# Minibinder variants against Bacillus subtilis RsbX

The target is phosphoserine phosphatase RsbX from Bacillus subtilis.

Target sequence: MIQVEENEHIQTLVYQLNKEGKSICGDSFFMKADDKELICAVADGLGSGSLANESSAAIKDLVENYASEDVESIIERCNQAMKNKRGATASILKINFEQRQFTYCSVGNVRFILHSPSGESFYPLPISGYLSGKPQKYKTHTATYEKGSKFIIHTDGLNVPDIRSHLKKGQSVEEISNSLKMYTTSRKDDLTYILGQLS

Starting binder: MTVRDPNVIASAEVAGGEILLILVVRNAAGRESANIVTGAVDDPLALASVEAIERNYRPQLSGANRRVFRVLIRRMRRAIRRAQ

Modelled complex:
């Protein structure tokens, strides 16, 4: 499934695909933009099927319900909700359009890459582990973005050798999504990504 | 800010085994948002994708526009469920 959203500040494209032979996706996402901000999150539930979905869907619901809080507060709520669940990896991104500022927090292998028109990239290394309900420390990233910056948040179901070159070369979220199609055909795992192009 | 109701254009289509849902909301300041859902009608994620658009954007609609949108979403849900 593809979902595209656009306003004067951002164009987004969400692509989601469930693992072959599964009727339930173990990944979940939340994405909402208004005139002032974007909040989005991607969660990868441990395991597959309904147990994985239980964990990732809880994260999606908490991000939606607590979207006004900062990313660290939201991800701590998500961690607490993983008690007695399989657990999940997750990334949470908030963007303020007026300040051209983003905040980002993650645990595990849901990756985030932001590519600037100047040629610089924000590409944090994966943090080992997952949200388990056990005590955890977080690293929150805060940075400004340039007009025309492009980003992707993706689960490990998307495996692209040079994902930065796709962000650099594509002139729209649709062009980038089209260039990623060859990496979506195996269906060996649940696959979710969110592309964004910032104005 | 705006004192006028938003303008809404909504379209829902199921053809050739594909879904297409389009929602454009224009506020009184003339600012637009466009939202599109597309994919196979038998995709296991089709229902959830349509429901996410409804949840996010139904609160921005009023009066007759909300009623029309509800009818389009209900028809889309029915078509998806028949394909599942």
């Amino acid at each position: 499934m593809i979902q595209v959203e656009e306003n004067e500040h951002i164009q987004t494209l969400v692509y989601q695909l469930n693992k072959e032979g599964k009727s339930i996706c173990g990944d979940s996402f939340f994405m909402k933009a208004d005139d002032k901000e974007l909040i989005c999150a991607v969660a990868d539930g441990l395991g597959s099927g309904s147990l994985a979905n239980e964990s990732s869907a809880a994260i999606k619901d908490l991000v939606e319900n607590y979207a006004s809080e900062d990313v660290e507060s939201i991800i701590e709520r998500c961690n607490q909700a993983m008690k007695n669940k399989r657990g999940a990896t997750a990334s949470i991104l908030k963007i303020n359009f007026e300040q051209r500022q983003f905040t980002y927090c993650s645990v595990g292998n849901v990756r985030f890459i932001l590519h600037s028109p100047s040629g610089e990239s924000f590409y944090p290394l994966p943090i080992s582990g997952y949200l388990s309900g056990k005590p955890q420390k977080y690293k929150t990233h805060t940075a400004t973005y340039e007009k025309g910056s492009k980003f992707i948040i993706h689960t490990d179901g998307l495996n692209v050798p040079d994902i930065r070159s796709h962000l650099k070369k594509g002139q729209s979220v649709e062009e980038i999504s089209n260039s990623l199609k060859m990496y979506t055909t195996s269906r060996k795992d649940d696959l979710t990504y969110i592309l964004g192009q910032l104005s | 800010m705006t004192v006028r109701d938003p303008n809404v254009i909504a379209s829902a289509e199921v053809a050739g085994g594909e879904i297409l849902l389009i929602l454009v909301v224009r506020n009184a300041a003339g600012r637009e948002s466009a939202n599109i859902v597309t994919g196979a009608v038998d995709d296991p994620l089709a229902l959830a994708s349509v429901e996410a658009i409804e949840r996010n954007y139904r609160p921005q609609l009023s009066g007759a526009n909300r009623r029309v949108f509800r009818v389009l979403i209900r028809r889309m849900r029915r078509a998806i469920r028949r394909a599942q």

All structures and binding effects described here are computed predictions, not experimental measurements.

## Step 1: T38A

Binder Thr38, in strand 4, rests against target Ile2 and forms a backbone hydrogen bond with it. Alanine here is expected to reduce affinity sharply relative to the starting design. The variant has no reliable docked position. Alanine could still pair through its backbone, so threonine's packing or strand preference probably matters.

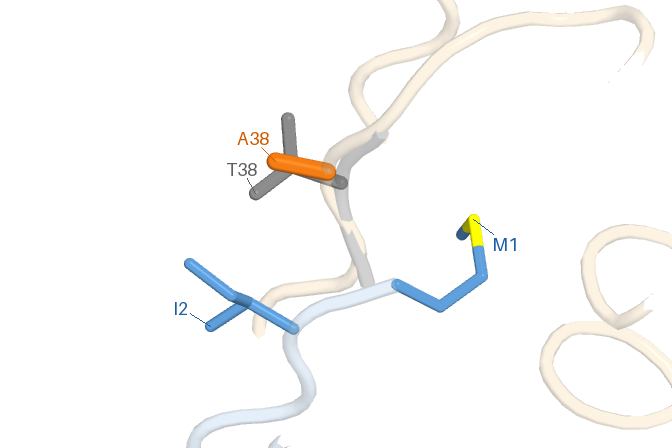
T38A with target Met1 and Ile2; close-ups show the old side chain in gray, the new in orange and target residues in blue. Throughout, dashed lines are the polar contacts of just the one model drawn; the discussion ignores those that don't recur across predictions.

## Step 2: L45I

Leu45, in binder helix 1, nestles against target Met1, Gln16 and Leu17. Its isomer isoleucine is computed to be strongly unfavorable. The binder's placement becomes uncertain; branching nearer the backbone may suit both this patch and the helix less well.

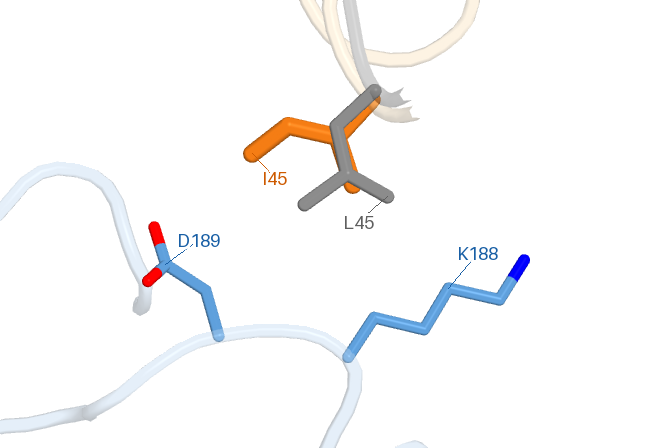
L45I with target Lys188 and Asp189, the old binder superimposed on the new pose.

## Step 3: I53Q

Glutamine replaces Ile53, a binder helix 1 residue lying against target Gln3. The mutation is expected to reduce affinity. No dependable complex emerges, which may reflect a need for nonpolar packing here.

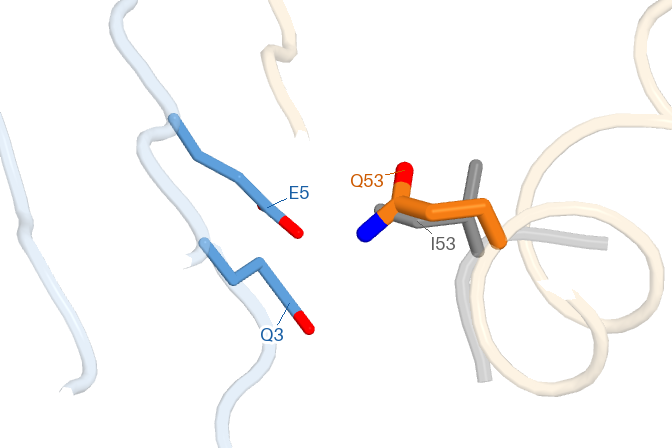
I53Q with target Gln3 and Glu5.

## Step 4: D43M

From a binder loop, Asp43 touches target Met1 and hydrogen-bonds to its backbone. A large reduction in affinity is expected with methionine. The binding arrangement is unresolved, plausibly because methionine cannot stand in for the carboxylate as a hydrogen-bond acceptor.

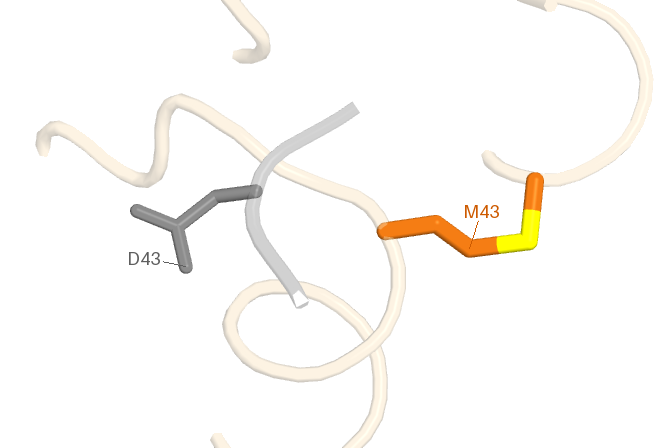
D43M, with the old binder overlaid on the new pose and no target residue near enough to draw.

## Step 5: G39S

Gly39, in binder strand 4, only grazes target Met1. Serine is computed to be highly unfavorable. Its contacts cannot be assigned with confidence; the site may lack room for a side chain or need glycine's backbone freedom.

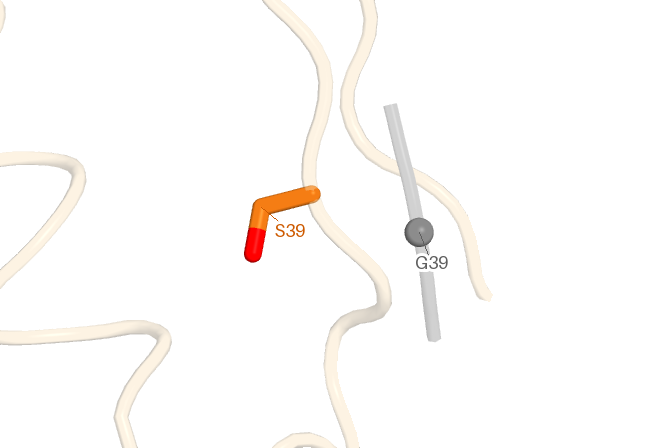
G39S, with the old binder overlaid on the new pose and no target residue within drawing range.

## Step 6: D43I

Isoleucine now replaces binder Asp43, the loop residue hydrogen-bonded to target Met1. This is expected to reduce affinity greatly. As with methionine, the docking is uncertain, and together the two suggest that hydrophobic bulk cannot replace the polar contact.

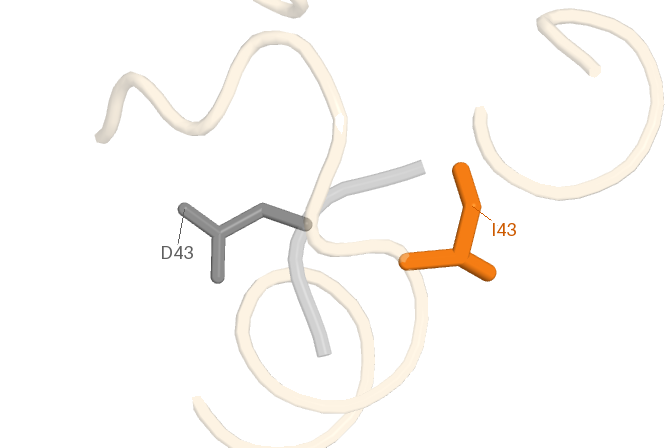
D43I, with the old binder superimposed on the new pose and no target residue close enough to show.

## Step 7: V37L

Val37, in binder strand 4, lightly brushes target Met1, Ile2 and Gln3. Leucine is computed to be about neutral, so the starting design remains the running best.

Leu37 settles against target Met1, and binder Asn35 gains hydrogen bonds to target Gln3 and Glu5. However, binder Leu45 and Ala46 lose their packing with target Met1, as does binder Arg31 with target Glu8. The gains and losses seem to cancel.

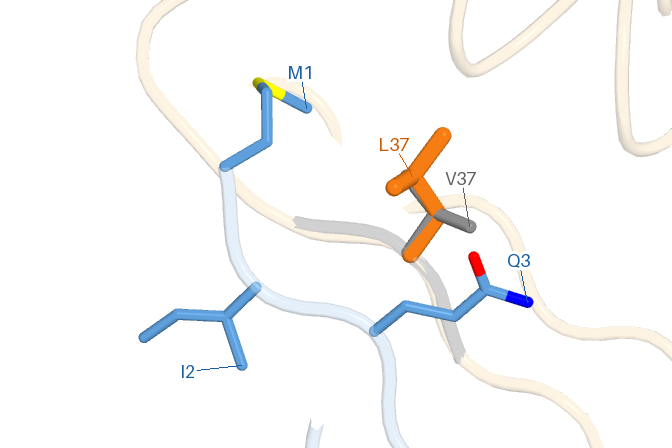
V37L with target Met1, Ile2 and Gln3.

## Step 8: I36L

Binder Ile36, in strand 4, pairs its backbone with that of target Val4. With leucine, expected affinity is much reduced. No trustworthy pose results; leucine's weaker preference for strands may loosen the pairing.

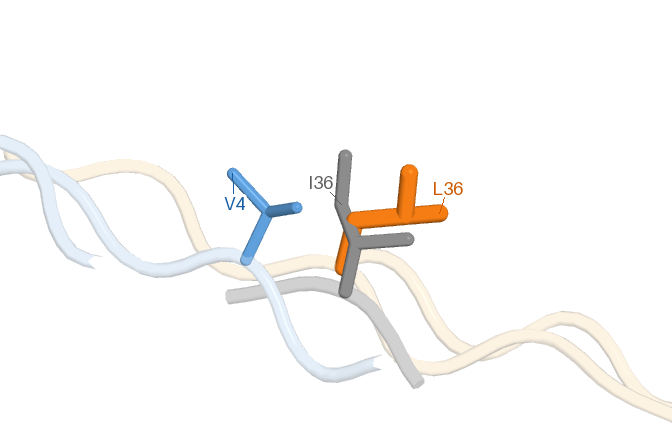
I36L with target Val4.

## Step 9: S33K

Ser33, in binder strand 4, makes only glancing contact with target Glu6 and Asn7. Introducing lysine is computed to be very unfavorable. The binder cannot be placed reliably, perhaps because a long, charged side chain fits poorly here despite the nearby acidic groups.

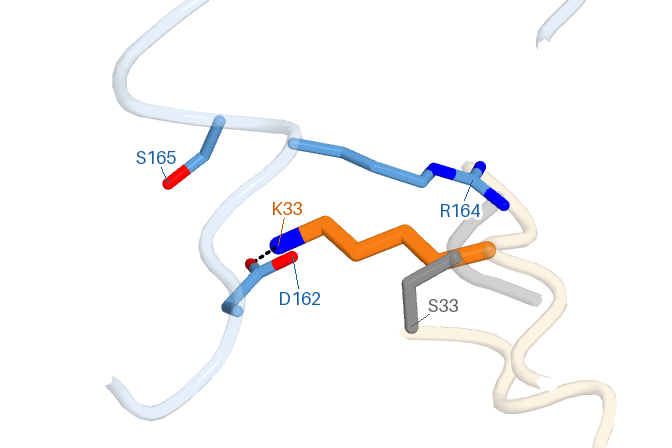
S33K with target Asp162, Arg164 and Ser165, the old binder overlaid on the new pose.

## Step 10: S33I

The same binder serine, at the fringe of target Glu6 and Asn7, becomes isoleucine. A steep reduction in affinity is expected. The complex is again ill-defined, suggesting that this position disfavors bulky side chains, whether charged or hydrophobic.

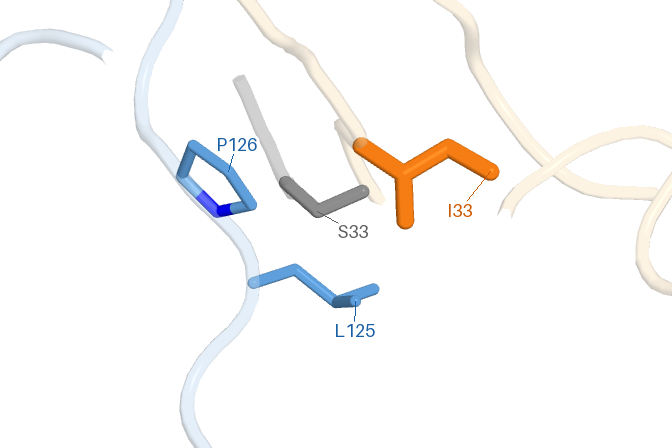
S33I with target Leu125 and Pro126, the old binder overlaid on the new pose.

## Step 11: S33N

Asparagine takes the place of binder Ser33, beside target Glu6 and Asn7. The mutation is expected to enhance affinity, and this variant becomes the running best.

Binder Asn33 lies against target Glu5, hydrogen-bonding to it and to the backbone of target Ala33. Binder Arg55 also gains contact with target Glu64. A compact amide apparently reaches partners that serine misses.

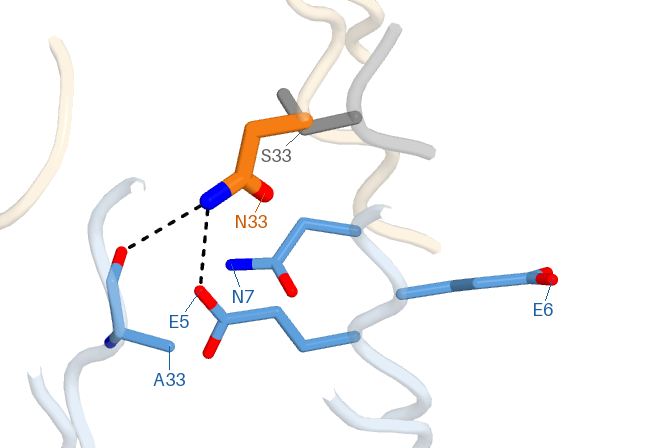
S33N with target Glu5, Glu6, Asn7 and Ala33.

## Step 12: A52R

In the S33N design, Ala52 of binder helix 1 has no persistent target contact. Arginine is computed to be favorable and is carried forward. It stretches to target Phe29, while binder Asn33 loses its packing with target Glu5. The gain probably comes from spanning a gap too wide for alanine.

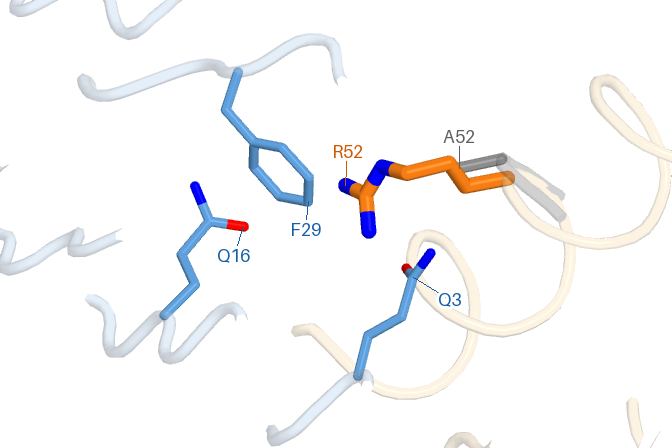
A52R with target Gln3, Gln16 and Phe29.

## Step 13: I36R

In the S33N+A52R design, arginine replaces binder Ile36, the backbone partner of target Val4. Enhanced affinity is expected, and the mutation joins the running best.

Arg36 keeps the pairing, leans on target Val4 and forms a salt bridge with target Glu174. Binder Leu45 gains packing with target Asn18, and binder Ile53 and Tyr57 with target Glu5. The binder gives up the Asn33 hydrogen bond to target Glu5, and the packing of Arg31 and Thr38 against target Asp35 and Ile2, respectively. The salt bridge, which neither isoleucine nor leucine can make, likely helps outweigh these losses.

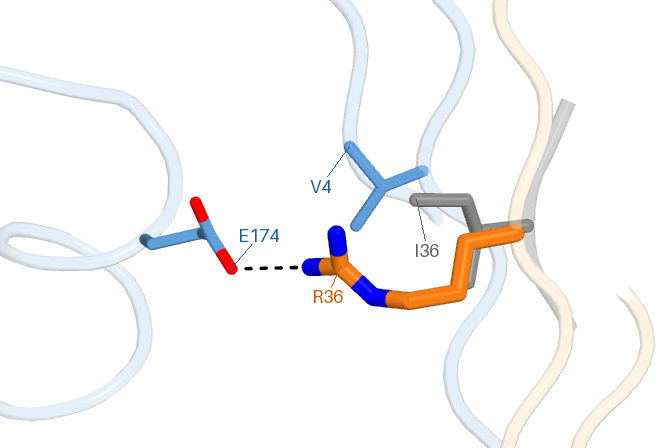
I36R with target Val4 and Glu174.

## Step 14: S49A

Ser49, in binder helix 1, touches and hydrogen-bonds to target Gln3. Alanine leaves computed affinity essentially unchanged and is not retained. Ala49 still contacts that glutamine, without the hydrogen bond, and binder Ile53 loses its packing with target Glu5. The hydroxyl appears to contribute little.

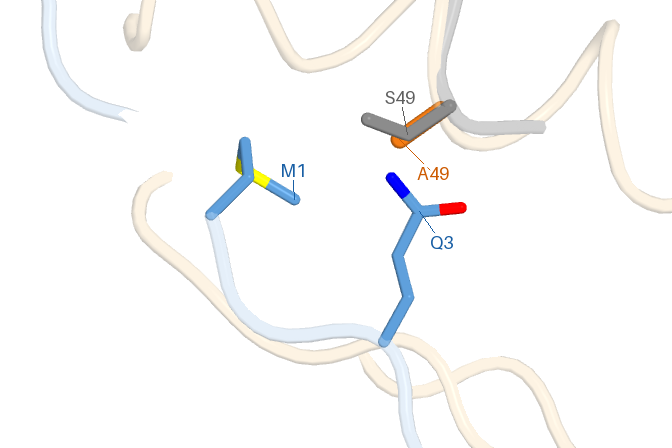
S49A with target Met1 and Gln3.

## Step 15: I53K

In the running best, binder Ile53 sits against target Glu5. Lysine is computed to be markedly unfavorable and is not kept.

Lys53 touches target Gln3 and forms a salt bridge with target Glu5, while binder Arg31 and Asn33 regain contacts. But binder Arg52 loses its own salt bridge to that glutamate, and binder Ser49 loses its hold on target Gln3. Lysine may compete with its neighbors; taken with I53Q, this suggests that the position prefers a nonpolar side chain.

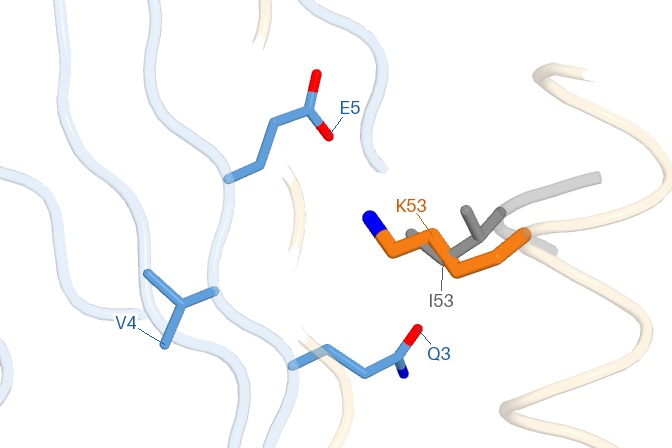
I53K with target Gln3, Val4 and Glu5.

## S33N+A52R+I36R

The best design of the series carries S33N+A52R+I36R, which together are expected to enhance affinity greatly over the start. Its interface is predicted with confidence.

Final binder: MTVRDPNVIASAEVAGGEILLILVVRNAAGRENANRVTGAVDDPLALASVERIERNYRPQLSGANRRVFRVLIRRMRRAIRRAQ

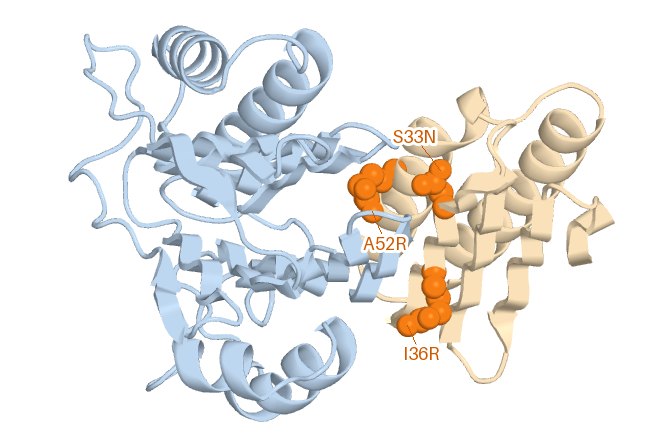
The whole final complex, with the target pale blue, the binder pale orange and side chains that differ from the start as orange spheres.

## What the predictions favor against RsbX

The predictions favor a binder strand whose residues 34, 36 and 38 pair with the backbone of target Glu6, Val4 and Ile2. Along it, arginine at 31 meets target Glu8 and Asp35, and arginine at 36 reaches target Glu174. Threonine is preferred at 38, glycine at 39 and a compact polar residue at 33, although the final contacts do not explain asparagine's advantage.

Around target Met1, they favor binder Asp43 and Leu45, with binder Ile19 and Ala46 adding packing. Along the binder helix, serine or alanine serves at 49, Arg52 reaches target Gln3, Glu5, Phe29 and Met31, and nonpolar Ile53 lies beside it. Binder Arg55, Asn56 and Tyr57 add polar contacts to target Glu64, Met31 and Glu5, respectively.

The computed results argue against lysine or isoleucine at binder position 33, hydrophobic residues at 43 and long polar ones at 53. Even exchanging leucine and isoleucine is disfavored at 36 and 45, and a new salt bridge may cost more than it adds if it displaces an existing one.